The target was a MerR family transcriptional regulator from Bacillota, possibly a single domain of it.

Target sequence: MTQYTSGQFAKLANATLRTIRYYDKEGLLKPSFVASNGFRFYNDNDLIKLQQILLFKYLGFSLAEIKSMNLNDVDPLTLSNALFVQKKMVEEKIG

Starting nanobody, numbered sequentially along the chain: EVQLVESGGGVVQPGGSLRLSCVASRITIRFLSMAWYRQTPGNQRDWLATISFLGNTNYADSVKGRFTVSRDNAKNTVYLQMNSLRPEDTALYYCRDLLFNYWGQGTLVTVSS

Predicted starting complex, target first:
Amino acid sequence: MTQYTSGQFAKLANATLRTIRYYDKEGLLKPSFVASNGFRFYNDNDLIKLQQILLFKYLGFSLAEIKSMNLNDVDPLTLSNALFVQKKMVEEKIG
Amino acid sequence: EVQLVESGGGVVQPGGSLRLSCVASRITIRFLSMAWYRQTPGNQRDWLATISFLGNTNYADSVKGRFTVSRDNAKNTVYLQMNSLRPEDTALYYCRDLLFNYWGQGTLVTVSS
């Protein structure tokens, strides 16, 4: 399992380090482990969850709503179908 | 099934250029952040570049200024423009979707004199 420092993770994900730290503090996305020296590490599963969070924010969900969804347990294909339906509903309301 | 298919690899001399393509099928890339990686034998896949679903880009220091990632959502395709190629850029190049974690099978780039 590939592991990333917080800085590497932010860069890879096109997110700011401030955002990564904020999500940790809010319990929305916690590092996969914390080393004995306090360094935080994220893995590929965390990367996937971050991308889901960023997409849900783009679609207009609040952080509270995203947090209640428990994204760690959602099958990716099921999530893709749900997001497609939600996106279609938003686009129809706008258009 | 979802597939990512890379193409555009080949043999090129040092200093040369190549453009890689990654075409997605059975999934739209419109809401996907996409990334390019490369791998040499016996090593882990190395991250090279990411393009977010909003079009923002980031690069590994080893390729910044030489490689450019771009996307064409209408063609469901992500590109990697590689300029000023060096022998150490020889590798198998993969595209990856960062939302659902699909990977392509890779396209080989060989840089040799």

All structures and binding outcomes described here were computed, and none was measured in an assay.

## Step 1: Positions 30 and 98

R30N/L98N left predicted affinity about level, and the starting sequence remained the working design. In CDR1, Asn30 gave up the salt bridge from Arg30 to target Glu91. In CDR3, Asn98 rested against target Leu47 and Gln51 as leucine had, suggesting that this site could accept a polar side chain.

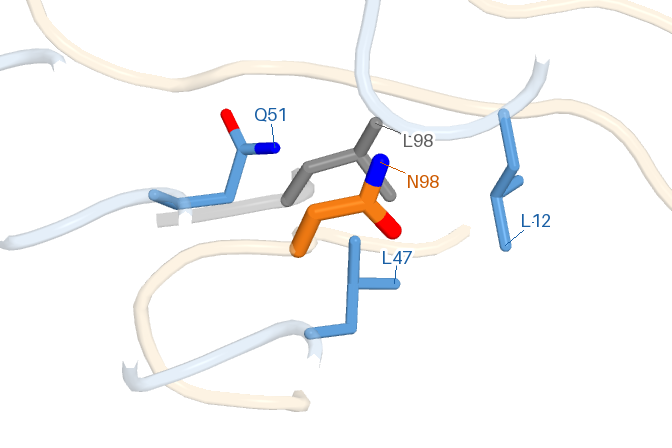
L98N beside target Leu12, Leu47 and Gln51, with the old side chain gray, the new one orange and the target blue. Here and below, any dashes link polar atoms that lie close in one sampled model; the discussion ignores those that don't recur across predictions.

## Step 2: Positions 52 and 98

S52N/L98V was disfavored by the calculation and dropped. Ser52 in CDR2 had touched target Asn14, and Leu98 had met target Leu47 and Gln51. The variant could not be placed reliably, so its contacts offered no explanation.

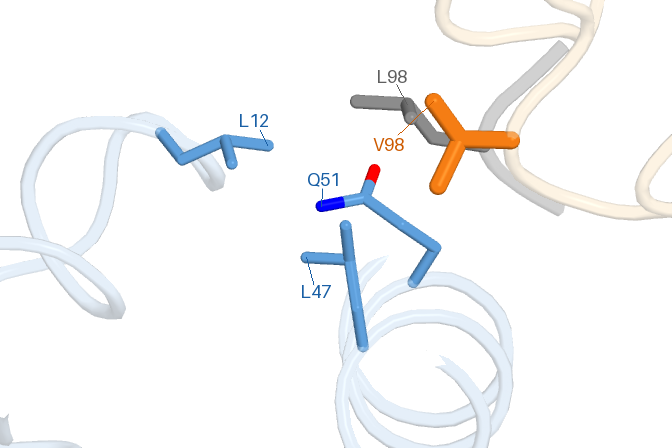
L98V with target Leu12, Leu47 and Gln51.

## Step 3: Positions 52 and 100

S52D/F100D was predicted to be tolerated, without gain, and was not adopted. Asp52 hydrogen-bonded to target Asn14, and Asp100 in CDR3 to target Ser80, where the original residues had simply packed. These bonds may only have offset the cost of desolvating the carboxylates.

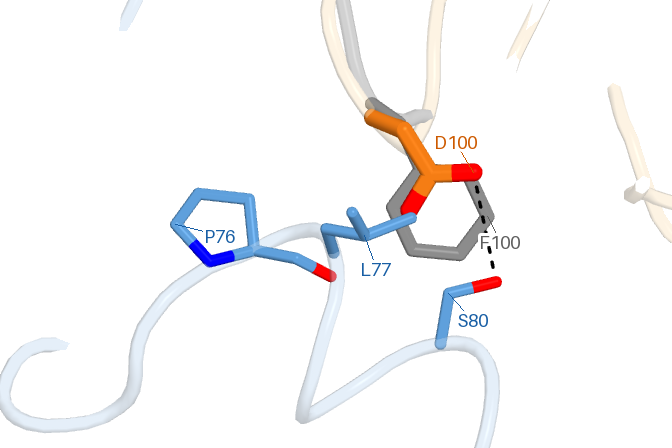
F100D near target Pro76, Leu77 and Ser80.

## Step 4: Positions 33 and 52

With S33I/S52N, predicted affinity fell sharply, and the pair was discarded. No dependable pose emerged. Isoleucine in CDR1 could not supply the side-chain hydrogen bond from Ser33 to target Gln51, a plausible cause that could not be separated from the change at 52.

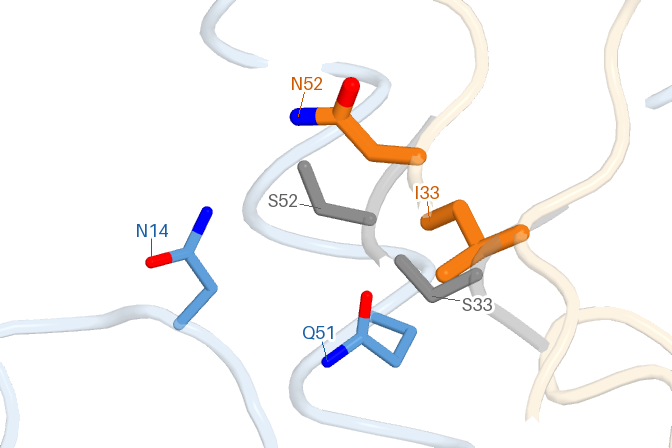
S33I/S52N with target Asn14 and Gln51.

## Step 5: Positions 31 and 98

F31I/L98Q was computed to be favorable and became the working design. Ile31 in CDR1 kept the contact of Phe31 with target Leu55 but not with Lys87. Gln98 retained the packing against target Leu47 and Gln51 and added hydrogen bonds to Gln51 and the Leu12 backbone. Its amide probably satisfied polar groups that leucine could not, although the gain belonged to the pair.

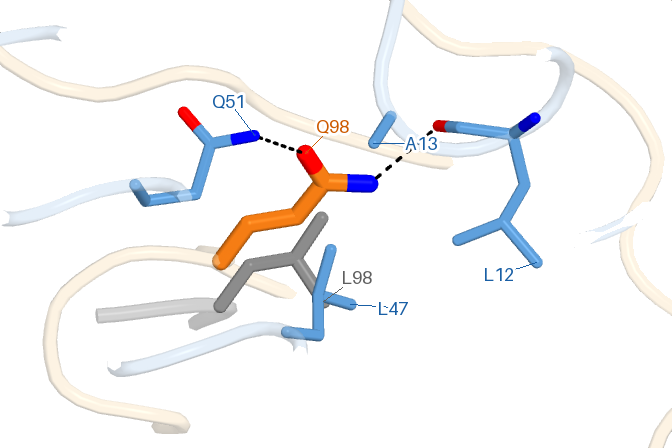
L98Q among target Leu12, Ala13, Leu47 and Gln51.

## Step 6: Positions 58 and 98

N58Q/Q98V was much less likely to bind, by the model, and was set aside without a credible pose. Asn58 in CDR2 had lain against target Lys11 and bonded to its backbone, a geometry that a longer amide might miss. Valine could not reproduce the side-chain hydrogen bonds of Gln98.

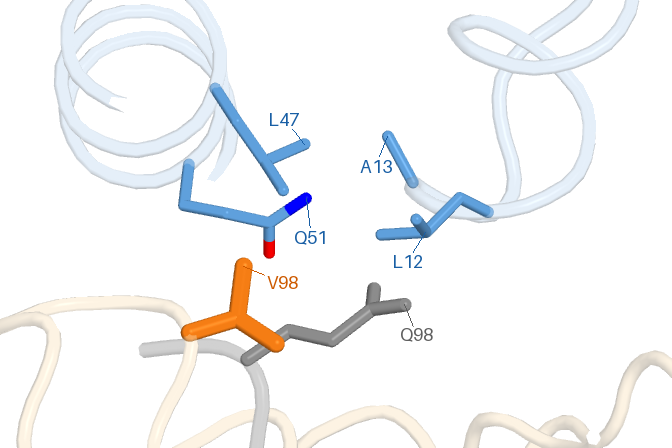
Q98V alongside target Leu12, Ala13, Leu47 and Gln51.

## Step 7: Positions 56 and 99

The calculation strongly disfavored N56H/L99K, which was dropped. Asn56 in CDR2 had bonded through its backbone to target Asn14, and Leu99 in CDR3 had packed against target Gln51 and Gln52. Partial burial of the lysine charge may have been costly, but the pose was too uncertain to tell.

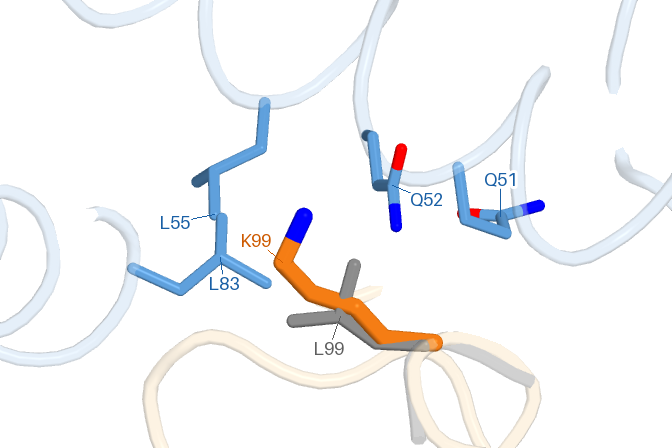
L99K laid onto the earlier design's pose, with target Gln51, Gln52, Leu55 and Leu83.

## Step 8: Positions 31 and 58

I31W/N58E was predicted to be severely damaging and was not kept. The model found no reliable placement. Tryptophan may have crowded the site where Ile31 met target Leu55, while glutamate lacked the amide with which Asn58 could donate a hydrogen bond to the target Lys11 backbone.

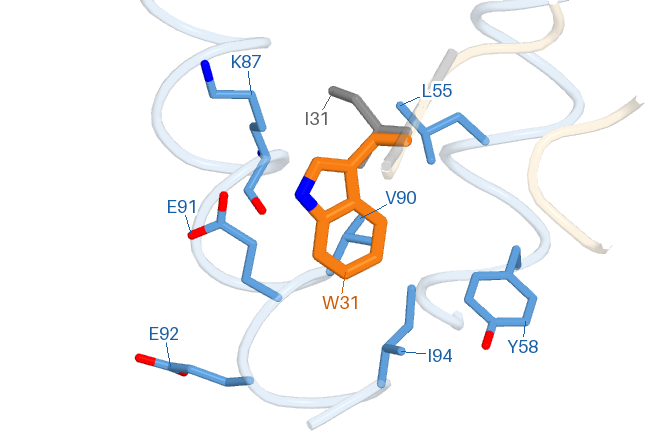
I31W laid onto the earlier design's pose, with target Leu55, Tyr58, Lys87, Val90, Glu91, Glu92 and Ile94.

## Step 9: Positions 30 and 50

Predicted affinity fell with R30W/T50N, leaving the working design unchanged. Arg30 had by then only grazed target Glu91, Ile94 and Gly95, whereas Trp30 packed against target Phe84. Asn50 in CDR2 kept the bond from Thr50 to the target Leu12 backbone but lost its packing on Leu12 and Asn14. The pose shifted, and binder Trp47, Tyr59 and Asp61 all disengaged from target Lys11, which probably outweighed the new contacts.

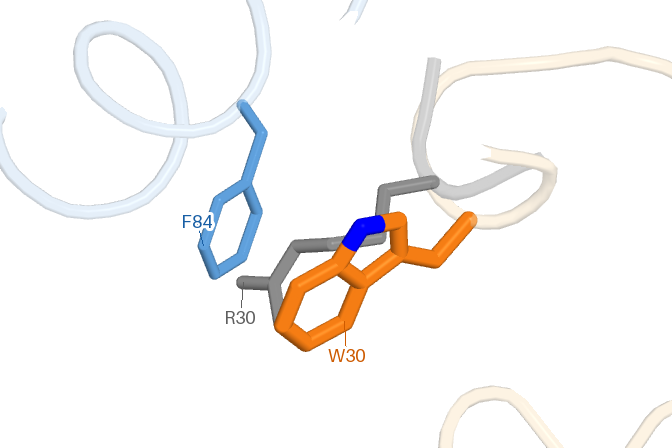
R30W beside target Phe84, with the old binder laid onto the new pose.

## Step 10: Positions 33 and 52

S33I/S52A was computed to be highly unfavorable and was discarded, with no trustworthy pose. It removed the Ser33 hydroxyl that bonded to target Gln51 and shortened the side chain facing target Asn14. Ile33 had now fared badly with different partners, implicating it, although both pairs also replaced Ser52.

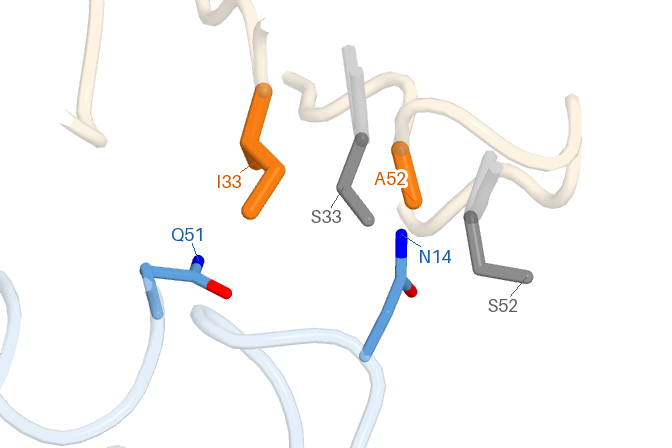
S33I/S52A near target Asn14 and Gln51.

## Step 11: Positions 51 and 52

I51L/S52T was less likely to bind, by the model, and was not retained. In CDR2, Leu51 lost the faint contact of Ile51 with target Asn14, while Thr52 packed against Asn14 as serine had. These small differences did not explain the decline.

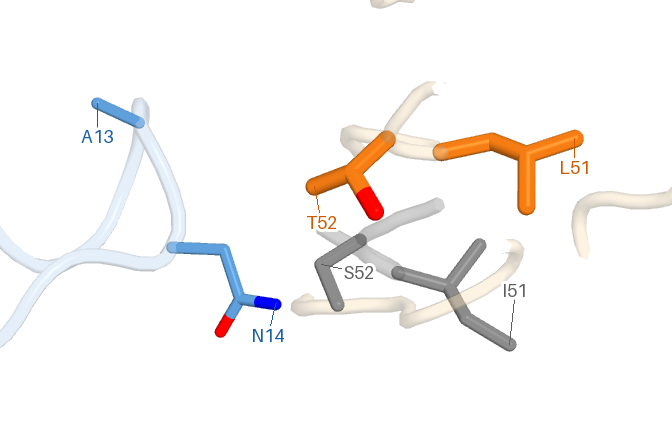
I51L/S52T with target Ala13 and Asn14.

## Step 12: Positions 98 and 99

Q98R/L99Y caused a steep fall in predicted affinity and was dropped. The variant had no well-defined pose. Larger CDR3 side chains may not have fitted around target Leu47, Gln51 and Gln52, and arginine put a charge where the neutral Gln98 had formed hydrogen bonds.

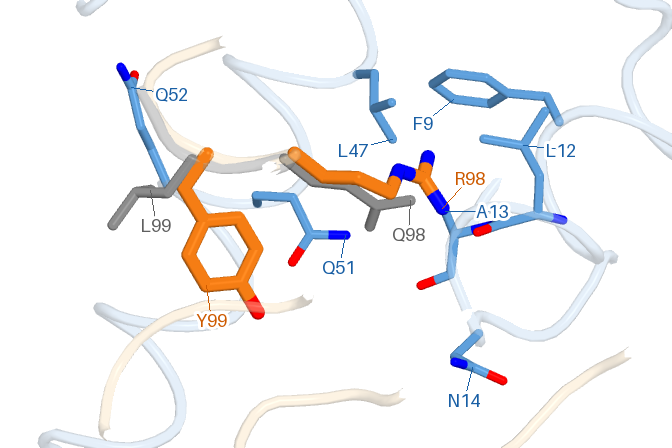
Q98R/L99Y laid onto the earlier design's pose, with target Phe9, Leu12, Ala13, Asn14, Leu47, Gln51 and Gln52.

## Step 13: Positions 57 and 99

T57H/L99H was disfavored by the calculation and set aside. His57 in CDR2, like threonine, only brushed target Asn14. His99 kept the packing of Leu99 on target Gln51 and Gln52, reached Leu55, and formed hydrogen bonds with both glutamines. The added contacts did not account for the result, though burying a polar ring may have carried a cost.

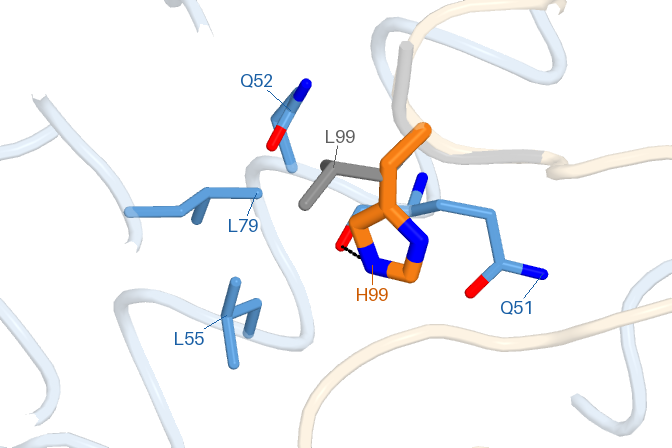
L99H with target Gln51, Gln52, Leu55 and Leu79, the old binder laid onto the new pose.

## Step 14: Positions 52 and 98

S52N/Q98M was computed to be unfavorable and was not adopted. Asn52 made weaker contact with target Asn14 than serine had. Met98 packed against target Leu12, Leu47 and Gln51 but lacked the hydrogen bonds of Gln98, and binder Asn58 lost its bond to the target Lys11 backbone. Hydrophobic packing apparently did not make up for these polar losses.

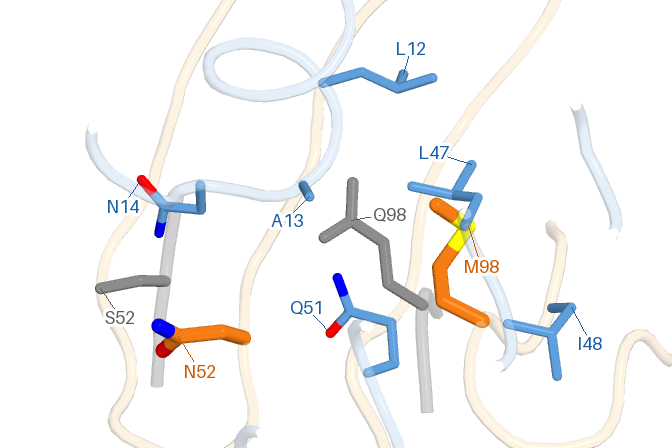
S52N/Q98M among target Leu12, Ala13, Asn14, Leu47, Ile48 and Gln51.

## Step 15: Positions 52 and 53

Predicted affinity rose with S52N/F53W, and both changes entered the working design. Asn52 again scarcely met target Asn14. Phe53 in CDR2 had packed against target Leu55 and Tyr58, and Trp53 extended this to target Leu54. Binder Leu99 also reached target Leu55 and traded packing on Gln52 for a backbone hydrogen bond. Wider coverage of the hydrophobic patch by the indole was the likelier source of the gain, and Asn52 was evidently not prohibitive in itself.

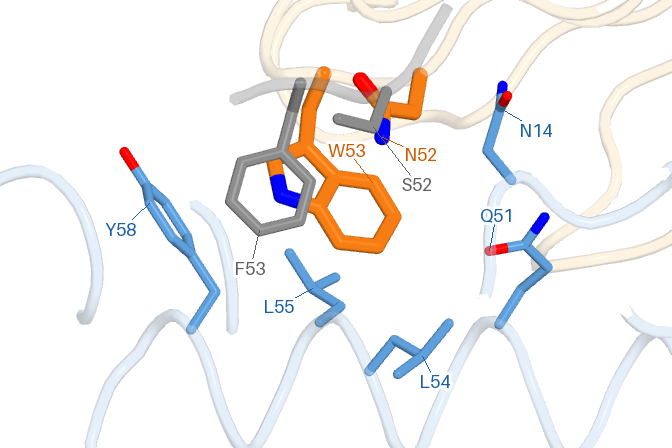
S52N/F53W with target Asn14, Gln51, Leu54, Leu55 and Tyr58.

## Step 16: Positions 28 and 30

T28N/R30G was predicted to be advantageous and was carried forward. Thr28 in CDR1 had made no lasting contact, whereas Asn28 packed against target Ser80, Asn81 and Phe84, bonding to Asn81 and, through its backbone, to Ser80. Gly30 largely gave up the contact that Arg30 then made with Phe84, but binder Ile31 now reached that ring and Trp53 reached target Lys87. Removing the arginine side chain may have let the loop settle against this helix.

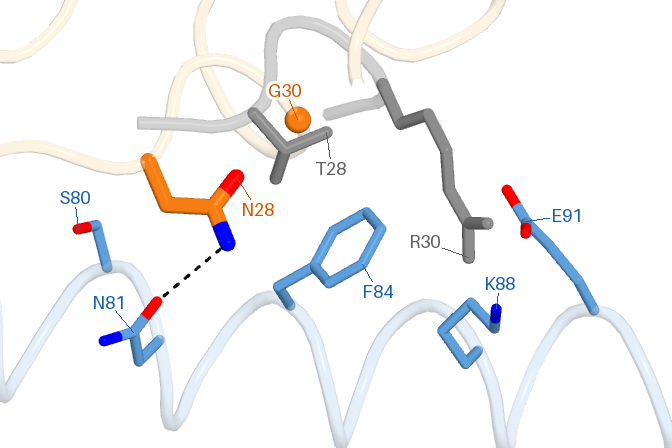
T28N/R30G beside target Ser80, Asn81, Phe84, Lys88 and Glu91.

## Step 17: Positions 50 and 52

The model rated T50D/N52K far less likely to bind, and it was discarded. Asp50 lost the bond from Thr50 to the target Leu12 backbone, plausibly because a carboxylate cannot donate to a carbonyl. Lys52 packed against target Gln51 instead of skimming Asn14. Binder Trp47 and Asn58 also lost packing on target Lys11, and Asn56 its bond to Asn14.

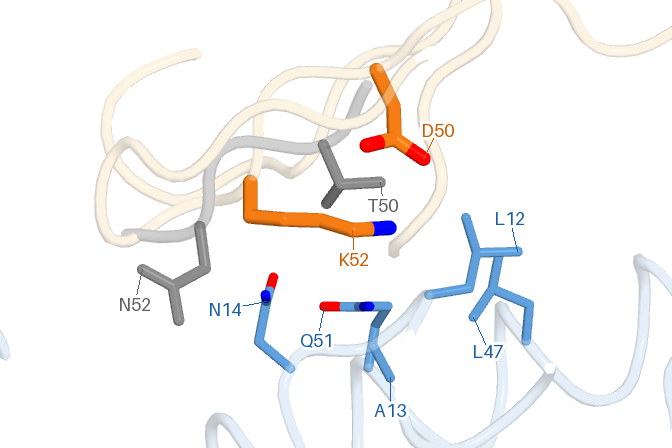
T50D/N52K with target Leu12, Ala13, Asn14, Leu47 and Gln51.

## Step 18: Positions 27 and 57

I27Y/T57L lowered predicted affinity and was not kept. Tyr27 in CDR1 packed against target Pro76, which Ile27 had only brushed, while Leu57 stayed as marginal to target Asn14 as threonine. Binder Asn28 lost its packing on target Asn81, so the larger ring may have disturbed its neighbor.

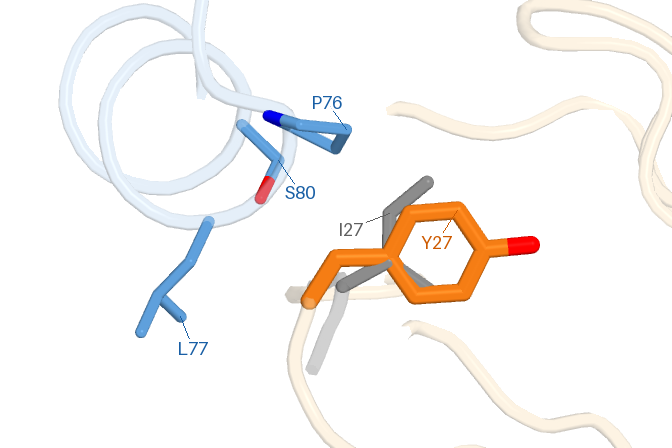
I27Y near target Pro76, Leu77 and Ser80.

## Final design and target preferences

The best design came from step 16 and carried T28N/R30G/F31I/S52N/F53W/L98Q. It was predicted to bind far better than the starting nanobody, with a confidently modelled interface.

Final sequence: EVQLVESGGGVVQPGGSLRLSCVASRINIGILSMAWYRQTPGNQRDWLATINWLGNTNYADSVKGRFTVSRDNAKNTVYLQMNSLRPEDTALYYCRDQLFNYWGQGTLVTVSS

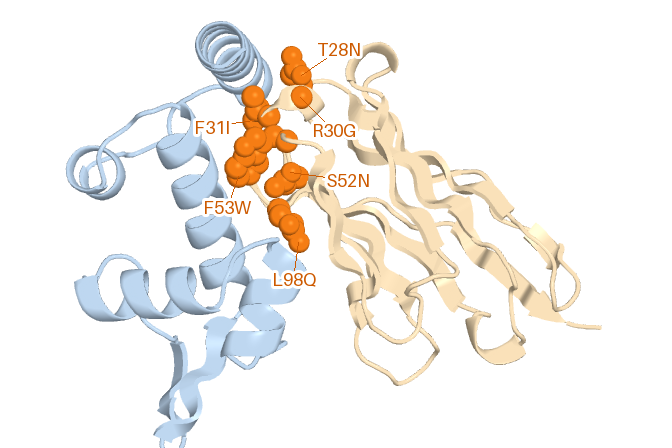
The final complex, with the target pale blue, the binder pale orange and side chains that differ from the start as orange spheres.

The predictions favored neutral hydrogen-bonding side chains around target Gln51 and Leu12: serine at binder position 33, threonine at 50 and glutamine at 98. The hydrophobic surface of target Leu54, Leu55 and Tyr58 suited a broad aromatic at binder 53, flanked by the aliphatic Ile31 and Leu99. The helix bearing target Ser80, Asn81 and Phe84 suited asparagine at 28 paired with glycine at 30. Binder Trp47, Asn58, Tyr59 and Asp61 held target Lys11, and binder Arg96 formed a salt bridge with target Asp44.

The calculations disfavored variants that loosened the hold on target Lys11 or carried Ile33, Trp31, Asp50, valine, methionine or arginine at 98, or lysine, tyrosine or histidine at 99. Because changes were always made in pairs, each single-position preference remained an inference.